The target is an outer membrane protein beta-barrel domain-containing protein from Cytophagales: MKKITLLLLFLCAGFTSMAQVEIGLQLSPTVSGNRFIAEDRYNFNKENNNLRLGVGVIADYFFAQNYAFSTGLMYRSKGAEISYTETDDSGVARSSKDDIAVQYIELPLTLKLFTNEVAPGTILYFQVGGSLNTKVAAQVNDKKVINGEKVIKRFNIFEADAKLGGGAEFQLGQSTKVFAGLTYHRGLTDIDDFYEKKFGDKNISVKNNGVSLDFGLKF

The starting design is a 69-residue minibinder: DHKETQLEYKIRISFTSFLIKLLEKEDEELKGENIGLRIVIRIFRRMRRILIRRLEEEIRRERIDKLNN

A model of the two together, with the target as the first chain:
């Protein structure tokens, strides 16, 4: 541990002498949804995309003039309203709705590519990568407990997604930039195994997706 | 220019304050039960305090520079 810590400190010192770190505060309103892989007989449907929020800190480490590795710490809510058909204990089919919301702490891990100035004080950027997410809270139909069991237990501890996006940065002064962009988030892992267990079908898969508007300040 | 630098800090403080308000509204809707959200709010409040101190330092630097001219 001490040798690894010392190596990391040495590497950080070297990068600091050759490159610049920009810290940012980000607000990301997100149109959030889910994707389903299931047989048609379950009648899984997306009822509504939900407007969700991401807020956090980003850090862009420039390892070259126009290239940065971007990371941070984000708080993101994800999820949407779904419906499906289920059979009750009496054998009667009925339609059910679940409004799914899961709150995550997110570690984004992206590569940002920046243009040279396209106008005075204005650059464009593109980003690609993903994130690692861990759940911190969950609600289904605005409830934290259903049938005596916490709903957060339904959801996987970790989720991973892919990110693809871009935007612009505008110089606002000597040391402050405003940025605005769009990012597509595509879940790579299942959010739960609840519906697999509910219907006894291992082929049921539910994943997050969304499109965010990313606004903020870098300095 | 001292005034431009002060304006930059004021903008950072205002944006941070706006973000804190949004997070506090979300925390109220979750009835204060989300530990992760409370940690994020605490981080942002500390960042806001740091920015306020830096603005105060910049105002002090301007005052000193005026006395020297």

The target site lies mostly on beta strands, which carry hydrophobic residues such as Leu25, Leu27, Val55, Phe215, Leu217 and Phe219, along with Gln26 and Tyr75. Loops add Lys144 and the stretch from Gly173 to Ser175. All structures and binding effects described here are computed, not measured.

## Mutant 1: Glu8Thr

Glu8Thr is predicted to weaken binding. It replaces an acidic side chain in the binder's first helix with a shorter, neutral one. Neither version can be placed reliably on the target, so contacts cannot explain the loss. The starting design stays.

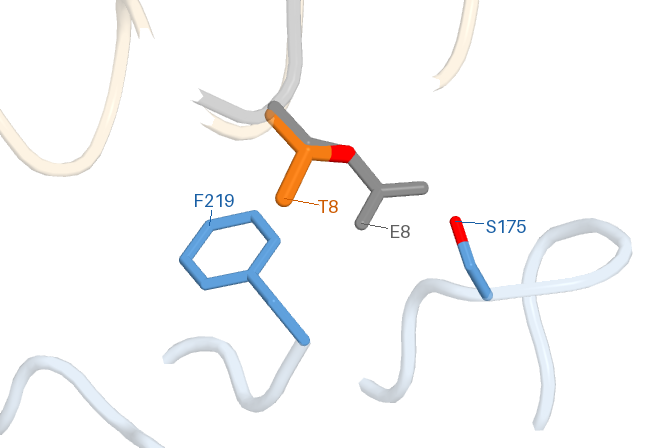
Glu8Thr, with the old binder laid onto the new pose, shows the old side chain in gray, the new one in orange, and target Ser175 and Phe219 in blue. Only one of the repeated predictions is pictured each time, with dashes for its possible hydrogen bonds; the text counts only contacts that most of the models share.

## Mutant 2: Phe15Ile

After Phe15Ile, the predicted affinity is lower than that of the starting design. An aromatic ring in the first helix gives way to a smaller, branched side chain. The binder's placement remains uncertain, and the mutation is dropped.

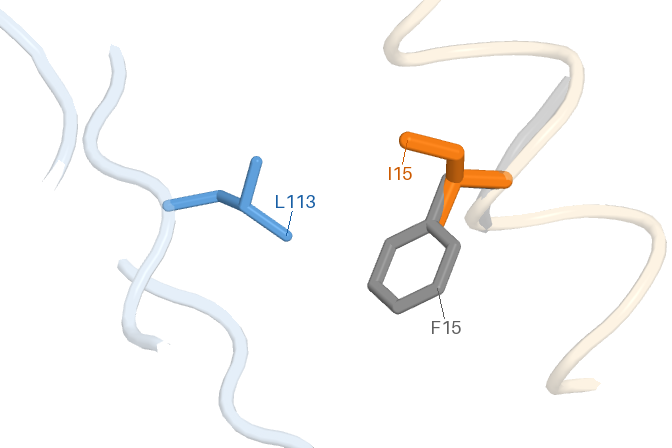
Phe15Ile is shown with target Leu113, the old binder laid onto the new pose.

## Mutant 3: Phe15Val

The Phe15Val variant also loses predicted affinity and is discarded. Both replacements are hydrophobic, which suggests that size or shape matters here, although there is no dependable pose to confirm it.

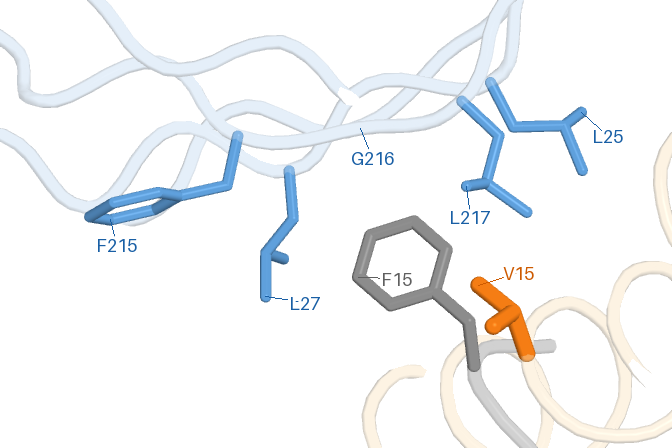
Phe15Val is shown with target Leu25, Leu27, Phe215, Gly216 and Leu217.

## Mutant 4: Arg12Met

With Arg12Met, modelled binding comes out weaker than for the starting design. Methionine keeps a long, flexible side chain in the first helix but removes the positive charge. No trustworthy contacts emerge, and arginine stays.

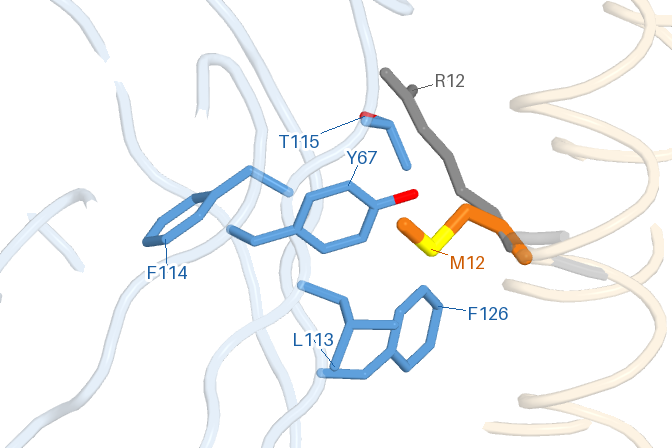
Arg12Met is shown with target Tyr67, Leu113, Phe114, Thr115 and Phe126, the old binder laid onto the new pose.

## Mutant 5: Arg12Leu

Arg12Leu weakens predicted binding and is dropped. Like methionine, leucine lacks arginine's charge and side-chain hydrogen-bond donors. That may be the shared cause, but the binder still has no settled position to judge from.

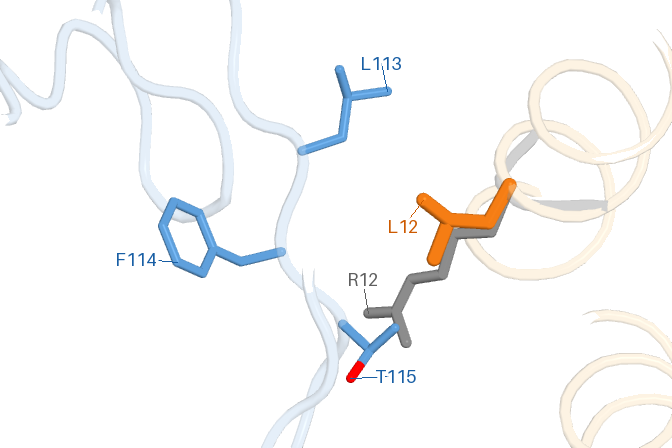
Arg12Leu is shown with target Leu113, Phe114 and Thr115, the old binder laid onto the new pose.

## Mutant 6: Glu8Leu

After Glu8Leu, the computed affinity is lower. Neither a small polar residue nor a hydrophobic one substitutes for glutamate, though the poses are too uncertain to show why. The starting design remains the best so far.

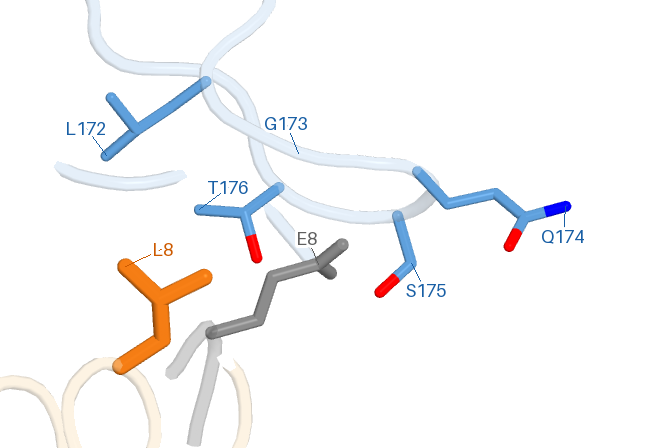
Glu8Leu is shown with target residues Leu172 through Thr176.

## Mutant 7: Thr5Leu

The Thr5Leu variant gains a great deal of predicted affinity. The binder now takes a defined position, yet its new leucine, early in the first helix, only grazes target Gln174 and Ser175. So little contact does not explain the gain. Leucine favors helices more than threonine does, so it may steady this end of the binder. This mutant becomes the best design so far.

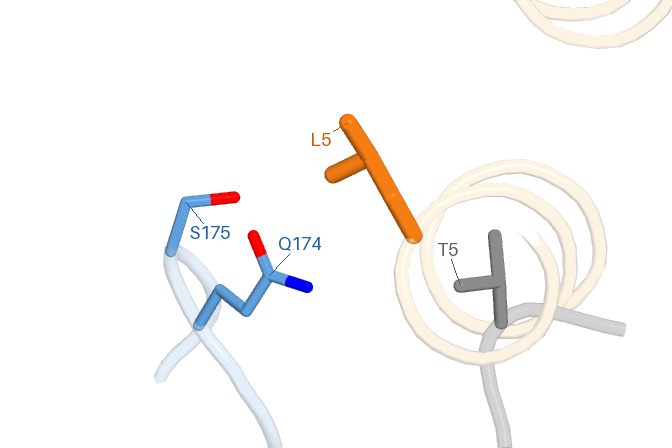
Thr5Leu is shown with target Gln174 and Ser175.

## Mutant 8: Glu4Phe

With Glu4Phe, predicted binding comes out far weaker than for the best design so far. Binder Glu4, in the first helix, rests against target Gly173, whereas phenylalanine finds no lasting partner. Farther along, binder Glu26 and Leu30 lose their packing against target Leu53 and Gln103, respectively. The bulky ring may suit the loop poorly and shift the whole helix. Glutamate stays.

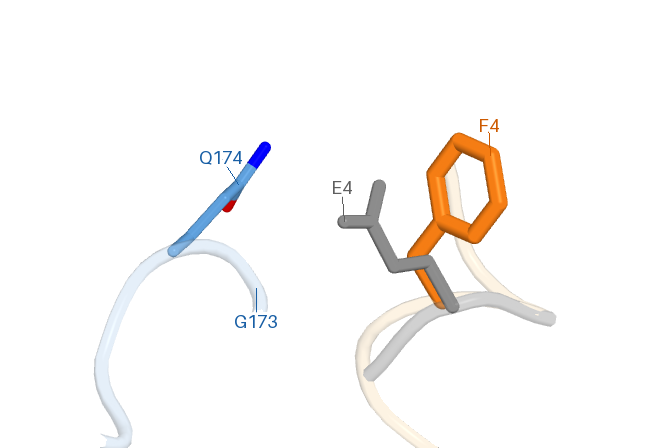
Glu4Phe is shown with target Gly173 and Gln174.

## Mutant 9: Leu30Asn

Leu30Asn improves predicted binding. At the far end of the first helix, leucine lies against target Gln103 and hydrogen-bonds through its backbone to target Lys144. Asparagine gives up the packing and hydrogen-bonds to Lys144, and its amide plausibly suits these polar neighbors better. Elsewhere, binder Glu8 gains packing against target Thr176, while binder Glu26 loses it against target Leu53. The mutation is carried forward with Thr5Leu.

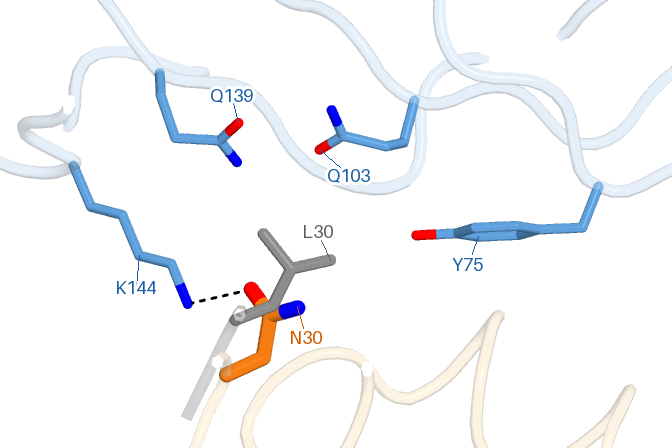
Leu30Asn is shown with target Tyr75, Gln103, Gln139 and Lys144.

## Mutant 10: Leu22Ile

After Leu22Ile, the predicted affinity is about the same. This first-helix leucine only brushes target Leu27, while isoleucine sits more firmly against it. The closer contact brings no clear benefit, so the mutation is not kept.

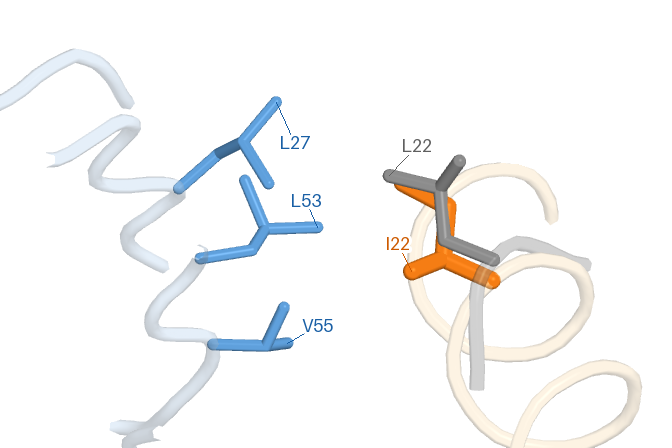
Leu22Ile is shown with target Leu27, Leu53 and Val55.

## Mutant 11: Glu26Ile

The Glu26Ile variant suffers a large loss of predicted affinity. Glutamate lies against target Tyr75 and hydrogen-bonds to it, whereas isoleucine only skims target Tyr75 and Leu53. Binder Leu22 gains packing against that leucine, but binder Asp1 loses its backbone hydrogen bond to target Gln174, and binder Glu8 loses its packing against target Thr176. These distant changes suggest that isoleucine, which branches next to the backbone, alters how the first helix sits. The mutation is dropped.

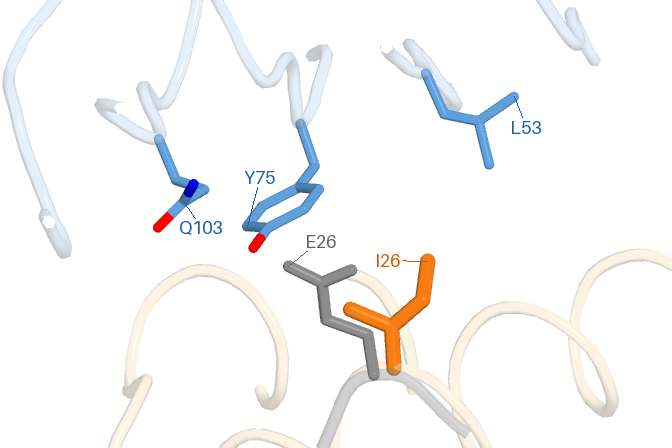
Glu26Ile is shown with target Leu53, Tyr75 and Gln103.

## Mutant 12: Arg12Ile

With Arg12Ile, modelled binding comes out far weaker than for the best design so far. Arginine hydrogen-bonds to target Ser175, including its backbone, and to target Thr176, while leaning on target Phe219. With isoleucine, the binder can no longer be placed reliably. Arginine probably acts as a polar anchor, which would also fit the losses with methionine and leucine. It stays.

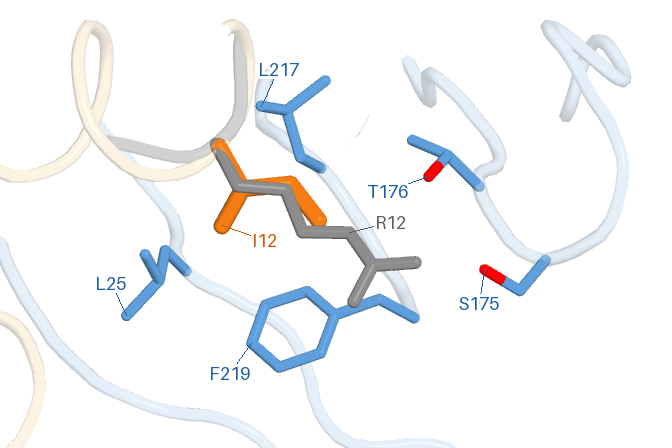
Arg12Ile is shown with target Leu25, Ser175, Thr176, Leu217 and Phe219.

## Mutant 13: Leu19Gln

Leu19Gln is predicted to improve binding. In the middle of the first helix, glutamine preserves leucine's packing against target Leu27 and Val55 and adds hydrogen bonds to the backbone of target Gln26 and Gly56. Those partners probably let a polar amide fit among hydrophobic side chains. Binder Ile11 also gains packing against target Leu217, and binder Phe15 against target Gln26 and Leu27, while binder Met47 loses it against target Leu25. The mutation joins Thr5Leu+Leu30Asn.

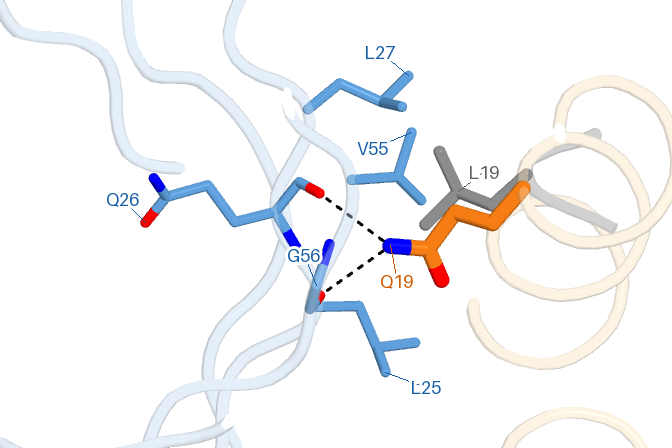
Leu19Gln is shown with target Leu25, Gln26, Leu27, Val55 and Gly56.

## Mutant 14: Glu26Leu

After Glu26Leu, the computed affinity is about the same. Leucine loses the hydrogen bond to target Tyr75 and touches that residue only lightly, while binder Leu22 gains packing against target Leu27. Losing this bond is therefore unlikely to explain Glu26Ile by itself. Side-chain shape may matter more, although only the leucine mutant also carries Leu19Gln. Glutamate is retained.

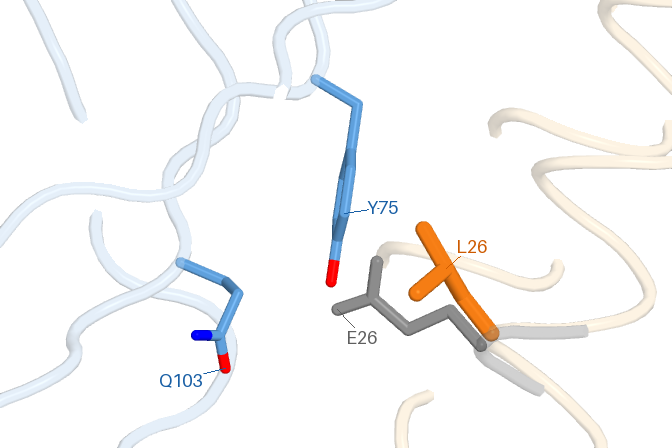
Glu26Leu is shown with target Tyr75 and Gln103.

## Mutant 15: Phe15Val

The Phe15Val variant, now made from the best design so far, loses predicted affinity sharply. Phenylalanine spans target Leu25, Gln26, Leu27, Phe215, Gly216 and Leu217, while valine reaches only Leu25 and Leu217. The broad ring appears to bridge strands that smaller side chains cannot cover, consistent with the earlier losses here. Phenylalanine stays.

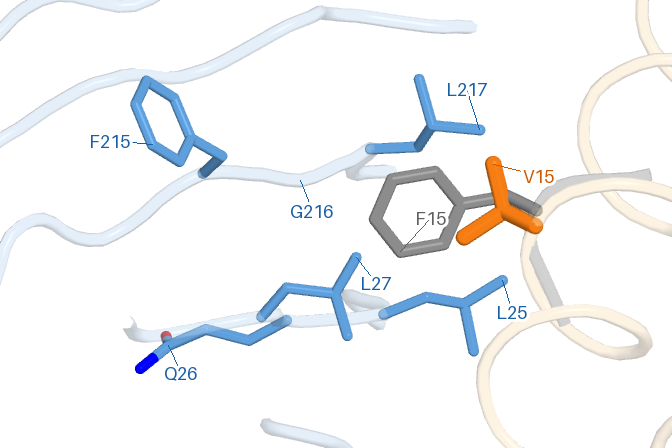
Phe15Val is shown with target Leu25, Gln26, Leu27, Phe215, Gly216 and Leu217.

## The resulting design

The best design overall is Thr5Leu+Leu19Gln+Leu30Asn, which has a confidently modelled interface and is predicted to bind far better than the start.

Its sequence is: DHKELQLEYKIRISFTSFQIKLLEKEDEENKGENIGLRIVIRIFRRMRRILIRRLEEEIRRERIDKLNN

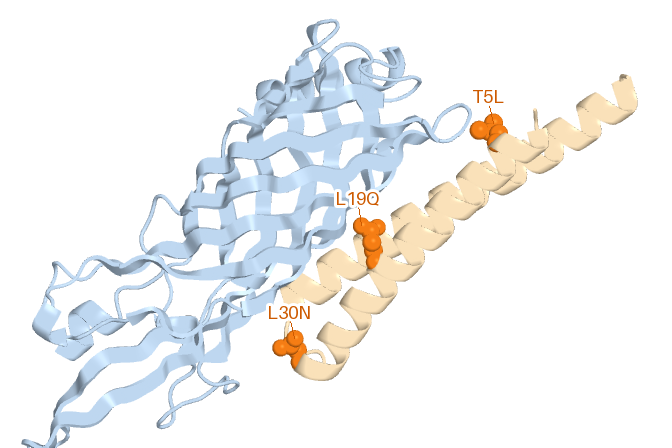
The final complex shows the target in pale blue, the binder in pale orange, and the side chains that differ from the start as orange spheres.

## What this target wants from a binder

The predictions favor a helix that covers the hydrophobic strands and makes hydrogen bonds toward both ends. At its center, they favor a large aromatic side chain at binder position 15, flanked by hydrophobic Ile11 and Phe18, and a glutamine at position 19 that both packs and reaches the target backbone. The binder's second helix adds hydrophobic contacts through Leu37, Val40, Ile43, Phe44, Met47 and Leu51, though no mutant tests them.

At one end of the first helix, binder Glu8 and Arg12 supply charged side chains that hydrogen-bond to target Ser175 and Thr176. Leucine is strongly favored over threonine at nearby binder position 5, perhaps for helix stability. At the other end, a small amide at binder position 30 suits target Lys144.

The predictions argue against shrinking binder Phe15, putting hydrophobic residues at positions 8 or 12, or introducing threonine at 8, phenylalanine at 4 or isoleucine at 26. Isoleucine at 22 and leucine at 26 are tolerated without gain. Even on this largely hydrophobic site, the models generally favor polar side chains where the target offers them a hydrogen-bond partner.